Nanobody edits against a DUF433 domain-containing protein

The target was a DUF433 domain-containing protein from Nitrospirota.

Target sequence: MTEKNLLKRIVINPKIMLGKPVIKGTRLPVEIIVEKIAYGETKEGLKKDYPFLTDEDIKAALLYAAKRLAHEEVYAA

Starting nanobody, numbered sequentially along the chain: QVQLQESGGGLVQAGGSLRLSCAASGSISRFYFMGWYRQAPGKEREFVAAIYAGGYTYYADSVKGRFTISRDNAKNTVYLQMNSLKPEDTAVYYCAVPDSSDPEYDYWGQGTQVTVSS

Computed backbone of the complex, before any changes:
């Protein structure tokens, strides 16, 4: 799966959570996923709270955060 | 299907407090997001507060530090504690959950009136 295809899983819509980056098809902000992982949450623990999440969604959230820190343009589809 | 019912609104003096409740007729454990919105006469409905599964909360700037959202999954209820109320908080308050297939669409309660007098 290419980086470009993974990043398509992240969308920005002003009508959803004031334009925060979210997992496509949901209101779940990327920042929640990143923070839970930073505090040691497992993929299984994330999926317990957010059963719709896939491994690809979690990977996309982390990749999005890394690209934003690198000051790269990351446009949601 | 889900049915939401707000309660706890009323008339209160500026500086006072109210606690709103939103009771759900379905399993709220399936809702990873629950939110409060409000609509004043002649204005568009606006976001007030949200709580996620895992306990993360978000607030509109106009209510930060004064309002607290919380959730009791065992009671299928979401609360909004409103402190230091101002006349500009006067509105009908709605709780909402997102549609599972369309994140822009919400299921709404009937609303509860909050009136803050000066």
């Amino acid at each position: 799966m290419t980086e470009k295809n993974l990043l398509k899983r992240i969308v920005i819509n002003p009508k959803i959570m004031l334009g925060k980056p979210v997992i496509k098809g949901t209101r779940l902000p990327v920042e929640i996923i990143v923070e839970k992982i930073a505090y040691g949450e497992t993929k299984e623990g994330l999926k317990k709270d957010y059963p719709f999440l896939t491994d690809e969604d979690i990977k996309a959230a982390l990749l999005y955060a890394a690209k934003r820190l690198a000051h790269e343009e990351v446009y949601a589809a | 299907q889900v049915q939401l019912q707000e309660s706890g609104g009323g008339l209160v003096q500026a500086g006072g407090s109210l606690r709103l409740s939103c009771a759900a007729s379905g399993s709220i454990s399936r809702f990873y997001f629950m939110g409060w919105y409000r609509q004043a006469p002649g204005k568009e409905r606006e976001f007030v507060a949200a709580i996620y599964a895992g306990g993360y909360t978000y607030y509109a700037d106009s209510v930060k530090g004064r309002f607290t959202i919380s959730r009791d999954n065992a009671k299928n209820t979401v609360y909004l504690q409103m402190n230091s109320l101002k006349p500009e908080d006067t509105a009908v308050y709605y709780c909402a959950v997102p549609d599972s297939s369309d994140p822009e669409y919400d299921y709404w309660g009937q609303g509860t009136q909050v009136t803050v007098s000066s």

All structures and binding effects here were computed rather than measured, and they may be mistaken.

1. Y52H changed a CDR2 tyrosine that lay against the target's Met17, Leu28, Pro29 and Ile32 and hydrogen-bonded to the backbone of its Arg27. Predicted affinity decreased sharply, and the mutant could not be placed reliably on the target. Histidine is shorter and more polar, so it probably could neither cover that nonpolar patch nor reach the backbone.

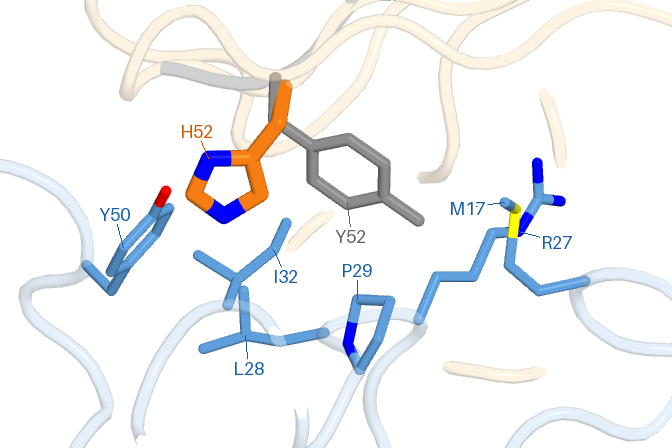
Y52H overlaid on the baseline pose near the target's Met17, Arg27, Leu28 and Ile32, with the old side chain gray, the new one orange and target residues blue. Dashes in these pictures mark polar contacts in a single prediction; the text follows the consensus of the predictions, so the two can differ.

2. Y52R put a long, positive side chain in place of the same ring, beside the target's Met17 and Leu28. This mutant was expected to be a much weaker binder, and no dependable complex emerged. Arginine has reach, but burying its charge among hydrophobic residues is likely to be costly.

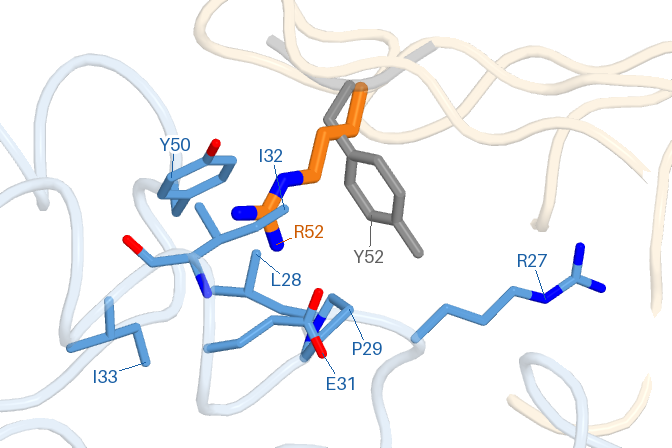
Y52R superimposed on the baseline pose, with the target's Arg27, Leu28, Pro29 and Ile32.

3. G54Y added a ring to a CDR2 glycine that only grazed the target's Lys36 and Asp49. The mutant came out behind in the prediction. Tyr54 rested on the target's Lys36, Asp49 and Tyr50 and hydrogen-bonded to Asp49, while the binder's Pro98 and Pro103 lost contacts in CDR3. The new contacts brought no net benefit, perhaps because the loop needs glycine's small size or backbone freedom.

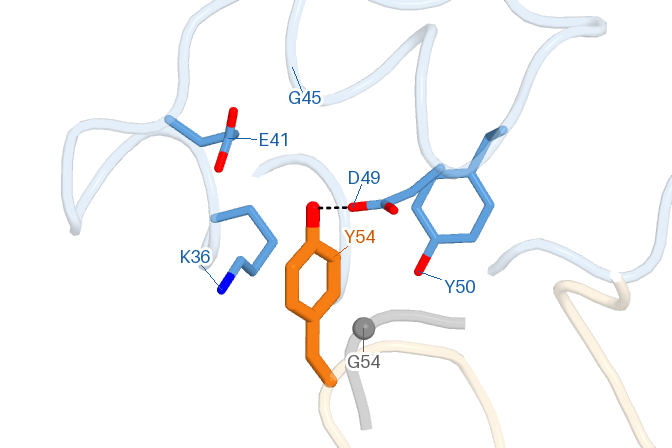
G54Y beside the target's Lys36, Asp49 and Tyr50.

4. Y58H altered another CDR2 tyrosine, which touched the target's Met17, Lys20, Glu31 and Ile32 and hydrogen-bonded to Glu31. The edit was predicted to diminish binding. His58 kept Met17 and Lys20 but lost Glu31 and Ile32, suggesting that the smaller ring could not span the site.

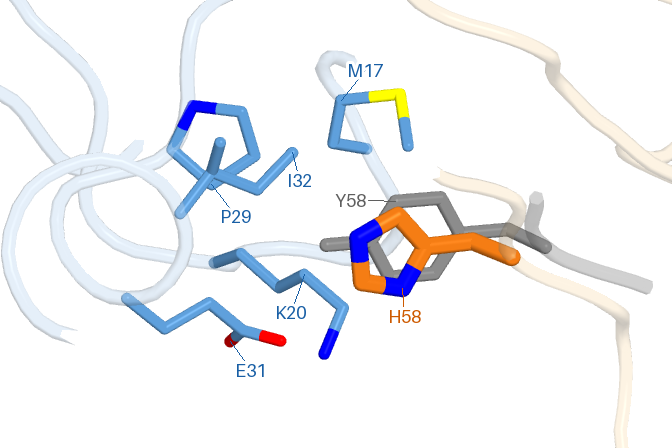
Y58H with the target's Met17, Lys20, Glu31 and Ile32.

5. Y32E moved to CDR1, where the tyrosine nestled against the target's Arg27, Leu28, Tyr50 and Phe52 and hydrogen-bonded to the Arg27 backbone. By the model, the mutant was far less likely to bind. Glu32 touched only the target's Tyr50 and Pro51, with no salt bridge to Arg27. A carboxylate was presumably a poor substitute for a ring in this largely hydrophobic pocket.

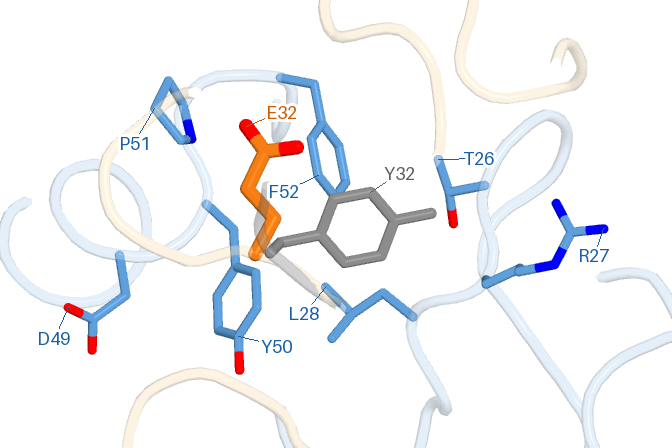
Y32E among the target's Arg27, Leu28, Tyr50, Pro51 and Phe52.

6. Y58K offered a positive charge where the tyrosine had bonded to the target's Glu31 and touched its Lys20. Predicted affinity decreased steeply, and the binding orientation was left uncertain. Any attraction to Glu31 may have been outweighed by the missing ring and by repulsion from Lys20.

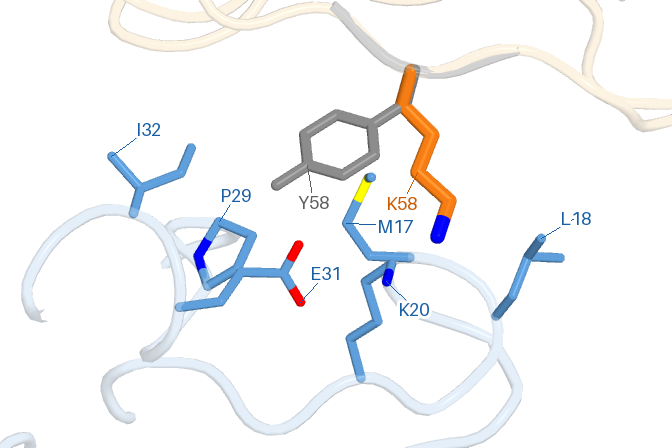
Y58K overlaid on the baseline pose near the target's Met17, Lys20, Glu31 and Ile32.

7. Y32H swapped one ring for another in the pocket formed by the target's Arg27, Leu28, Tyr50 and Phe52. The mutant fell far behind in the prediction and had no trustworthy placement. Aromaticity alone seemed insufficient, so the pocket probably needs tyrosine's larger surface, its hydroxyl, or both.

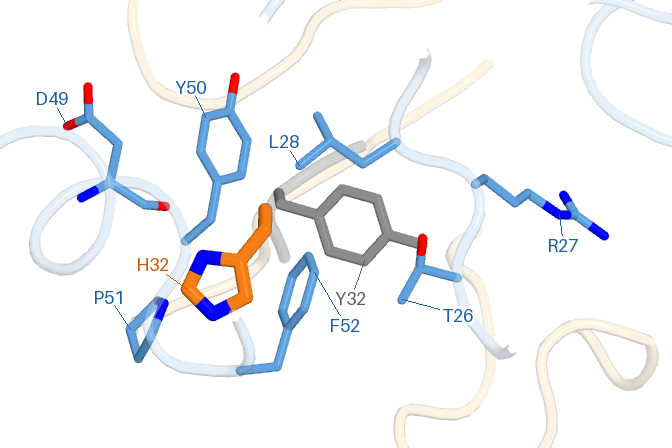
Y32H with the target's Arg27, Leu28, Tyr50 and Phe52.

8. G54F placed a nonpolar ring at the glycine that skirted the target's Lys36 and Asp49. The result was expected to be a weaker binder. The binder's Phe54 leaned on both residues, and CDR3 lost the same contacts as with G54Y. Since both rings lowered predicted affinity, bulk or the loss of glycine was a likelier cause than the hydroxyl.

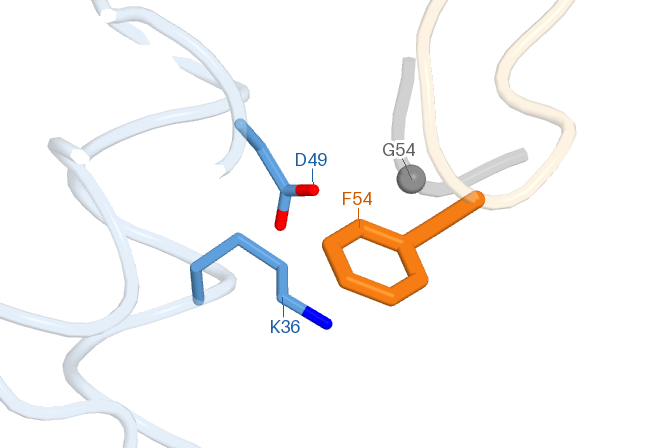
G54F next to the target's Lys36 and Asp49.

9. Y105R replaced a CDR3 tyrosine that had only marginal contact with the target's Arg27. Predicted affinity was essentially unchanged, and the edit was not kept. Arg105 stayed just as peripheral, which probably explains why a new positive charge mattered so little.

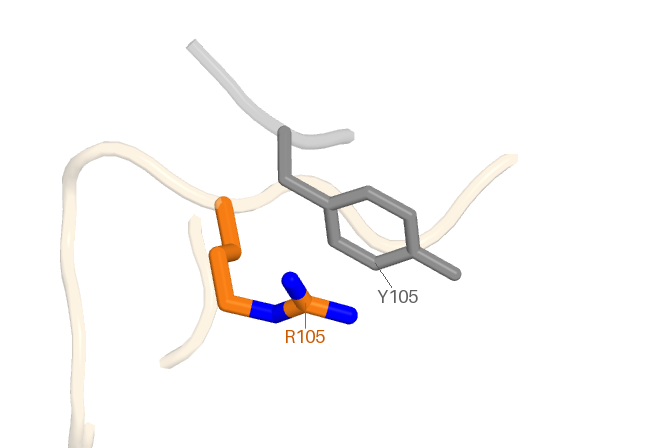
Y105R, with no target residue near enough to be drawn.

10. Y58N put a short amide in place of the ring that stretched across the target's Met17, Lys20, Glu31 and Ile32. The mutant was less likely to bind, by the model. Asn58 retained only Met17, and the binder's nearby Tyr56 lost touch with the target's Glu35. Asparagine appeared too small to fill the site.

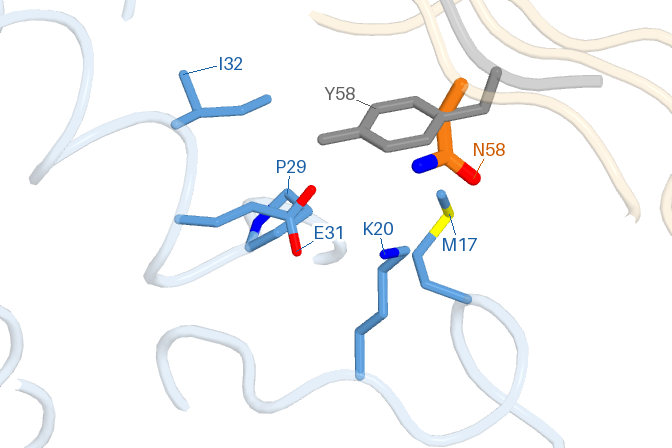
Y58N with the target's Met17, Lys20, Glu31 and Ile32.

11. Y52D introduced a short acid where the tyrosine covered the target's Met17, Leu28, Pro29 and Ile32. It was predicted to diminish binding greatly, and no reliable arrangement was found. Negative charge fared as poorly as positive, pointing to the loss of hydrophobic cover as a shared cause.

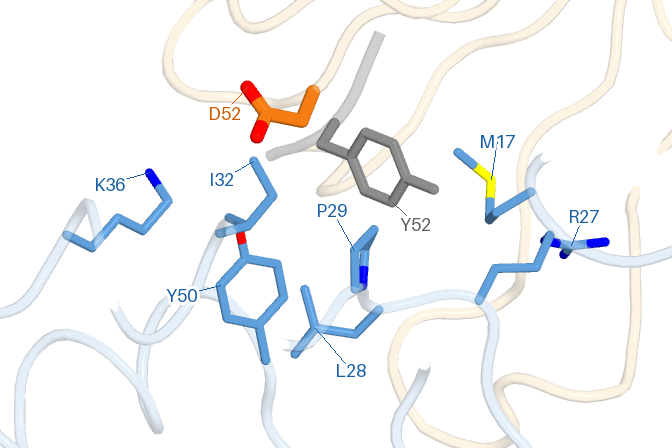
Y52D near the target's Met17, Leu28, Pro29 and Ile32.

12. Y58Q tried a longer amide at the tyrosine that bonded to the target's Glu31 and lay on its Ile32. Predicted affinity decreased. Gln58 preserved the hydrogen bond to Glu31 and the contacts with the target's Met17 and Lys20, but did not reach Ile32. The bond alone was therefore not enough, and the ring's broad packing probably mattered too.

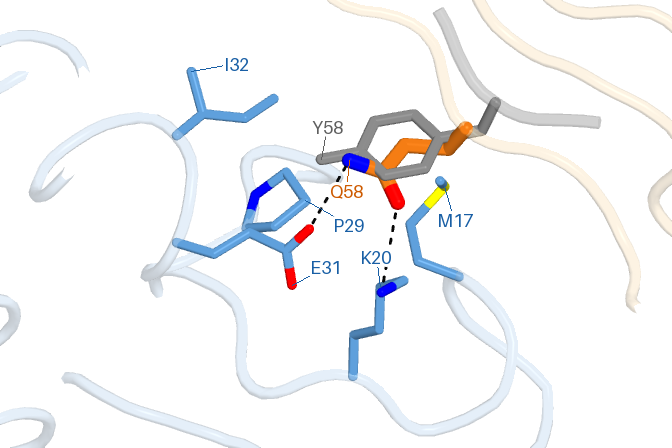
Y58Q beside the target's Met17, Lys20, Glu31 and Ile32.

13. Y52K exchanged the ring lying on the target's Met17, Leu28, Pro29 and Ile32 for a flexible amine. The model rated this mutant far less likely to bind and did not settle on a position for it. Lysine's slim hydrocarbon stem presumably could not replace a flat ring, and its charged tip would resist burial.

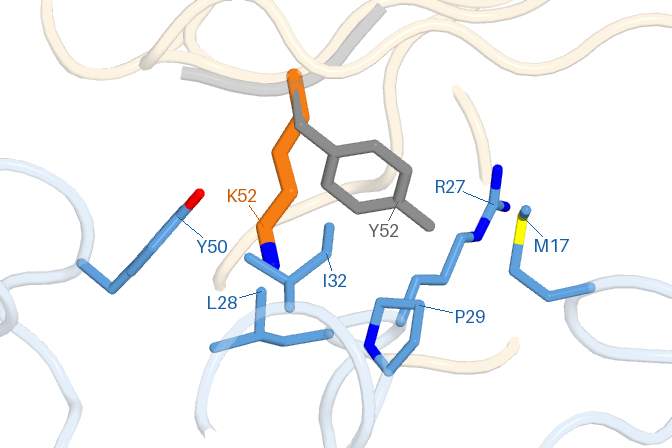
Y52K superimposed on the baseline pose, with the target's Met17, Leu28, Pro29 and Ile32.

14. P103I changed a CDR3 proline that touched the target's Ile16, Gly25 and Thr26 and made a backbone hydrogen bond to its Arg27. The mutant came out about level in the prediction and was not retained. Ile103 met the target's Phe52 instead, while the binder's Glu104 lost the target's Asn13 and Ile16. This stretch of loop seemed able to trade contacts at little cost.

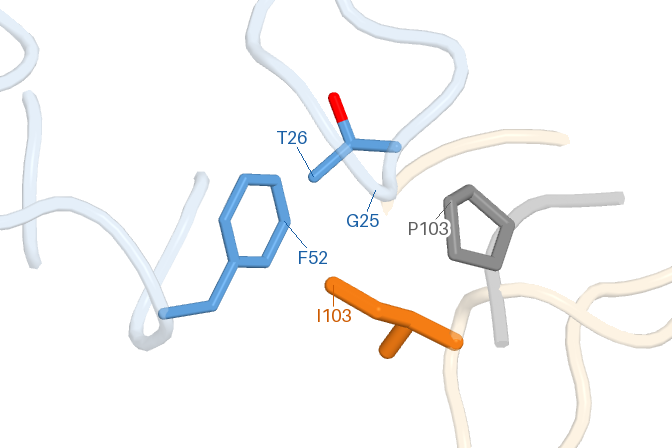
P103I with the target's Gly25, Thr26 and Phe52, the earlier binder overlaid on the new pose.

15. Y32K put a positive charge at the tyrosine held between the target's Arg27, Leu28, Tyr50 and Phe52. A much weaker binder was expected, with no convincing pose. As with glutamate and histidine, the likely problem was losing the tyrosine's fit, perhaps compounded here by repulsion from Arg27.

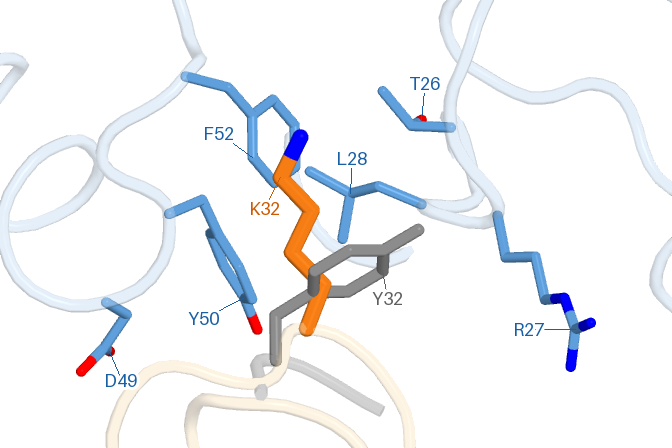
Y32K overlaid on the baseline pose among the target's Arg27, Leu28, Tyr50 and Phe52.

16. A53P replaced a CDR2 alanine that touched the target's Asp49 and hydrogen-bonded through its backbone to the target's Tyr50. Predicted affinity increased, and this mutant became the baseline. Pro53, which has no backbone NH, gave up the bond but packed against both residues, and the binder's Ala50 reached the target's Met17. Proline may have stiffened the loop in a shape suited to the site. The binder's Phe47 also gained the target's Met17 and Leu18 while Pro98 and Pro103 lost contacts, but the same shifts accompanied both Gly54 edits, so they did not explain the gain.

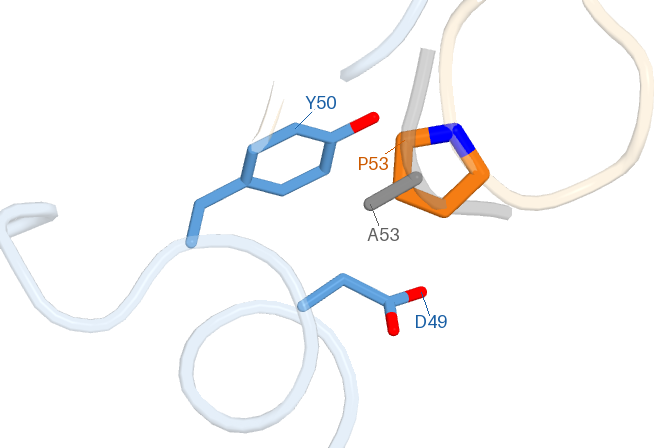
A53P against the target's Asp49 and Tyr50.

17. P98D, made on the A53P baseline, put an acid at a CDR3 proline that no longer had any consistent contact with the target. The edit was predicted to boost binding and was carried forward. Asp98 formed a salt bridge with the target's Arg27, the probable source of the gain, since an idle position now complemented an interface charge. Elsewhere the binder's Arg30 gained a hydrogen bond to the backbone of the target's Lys48, while Tyr32 lost its packing on Arg27 and Tyr56 lost a hydrogen bond to the target's Glu35.

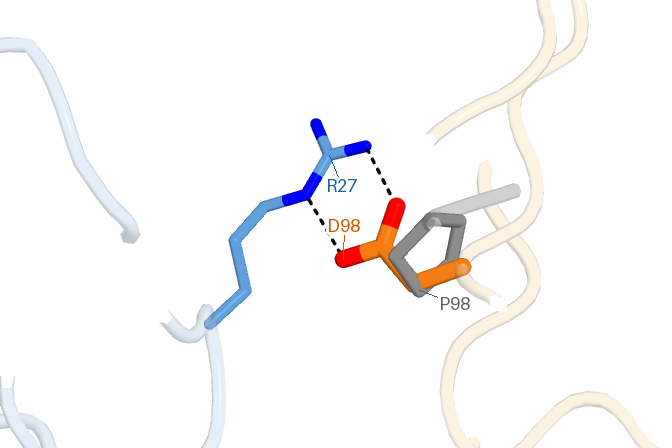
P98D with the target's Arg27.

18. Y52E, on the A53P/P98D baseline, placed a longer acid at the tyrosine that still covered the target's Met17, Leu28, Pro29 and Ile32. The mutant came out far behind in the prediction, without a well-defined complex. Even with the two retained edits, the interface apparently could not tolerate a charge in place of this ring.

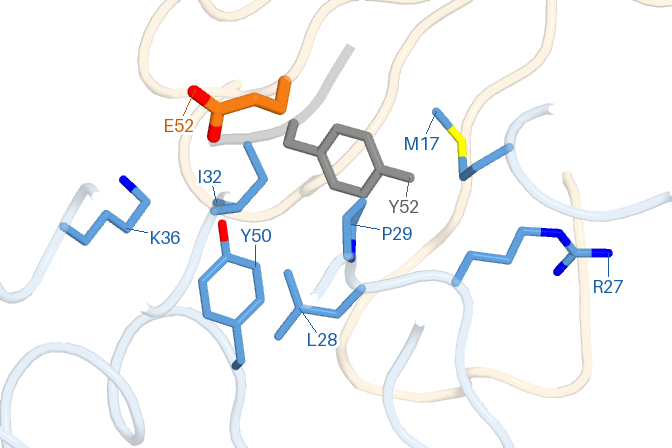
Y52E near the target's Met17, Leu28, Pro29 and Ile32.

19. Y56F removed the hydroxyl from a CDR2 tyrosine resting on the target's Ile32 and Lys36. Predicted binding hardly moved, so the baseline stood. Phe56 kept both contacts and also touched the target's Glu35, suggesting that the hydroxyl was dispensable as long as the ring remained.

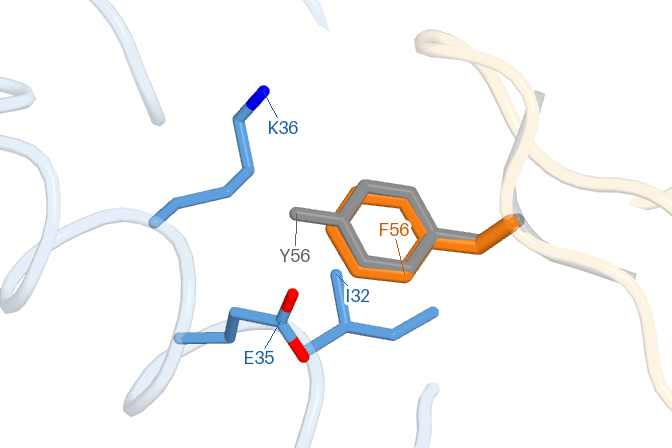
Y56F against the target's Ile32, Glu35 and Lys36.

The best design was A53P/P98D, which had a confidently modelled interface and was expected to be a much stronger binder than the starting nanobody.

Final sequence: QVQLQESGGGLVQAGGSLRLSCAASGSISRFYFMGWYRQAPGKEREFVAAIYPGGYTYYADSVKGRFTISRDNAKNTVYLQMNSLKPEDTAVYYCAVDDSSDPEYDYWGQGTQVTVSS

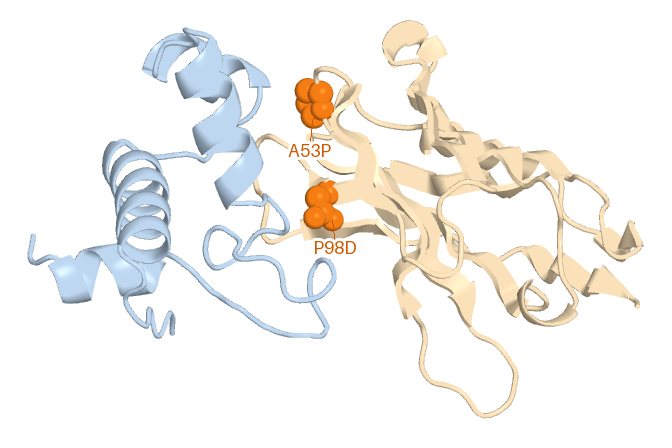
The final complex, with the target pale blue, the binder pale orange and the A53P/P98D side chains as orange spheres.

The predictions favored a binder that covered the target's nonpolar surface with tyrosines. Binder Tyr52 lay over Met17, Leu28, Pro29 and Ile32, and binder Tyr32 sat against Leu28, Tyr50 and Phe52, with both hydrogen-bonded to the target's Arg27 backbone. Binder Tyr58 combined packing on Met17 and Ile32 with a hydrogen bond to Glu31. Every smaller polar or charged replacement tried at these three positions lowered predicted affinity, most consistently by a large margin at 32 and 52, although other large hydrophobic residues went untested there.

Around this core, the predictions favored proline at binder position 53, against the target's Asp49 and Tyr50, and aspartate at 98, joining the binder's Asp106 in pairing with the target's Arg27. Position 56 accepted tyrosine or phenylalanine, and 103 and 105 each tolerated the one change tried. The edits to avoid, by the model, were bulky rings in place of the binder's Gly54, even when they added contacts, and charges or small polar groups in place of the three core tyrosines.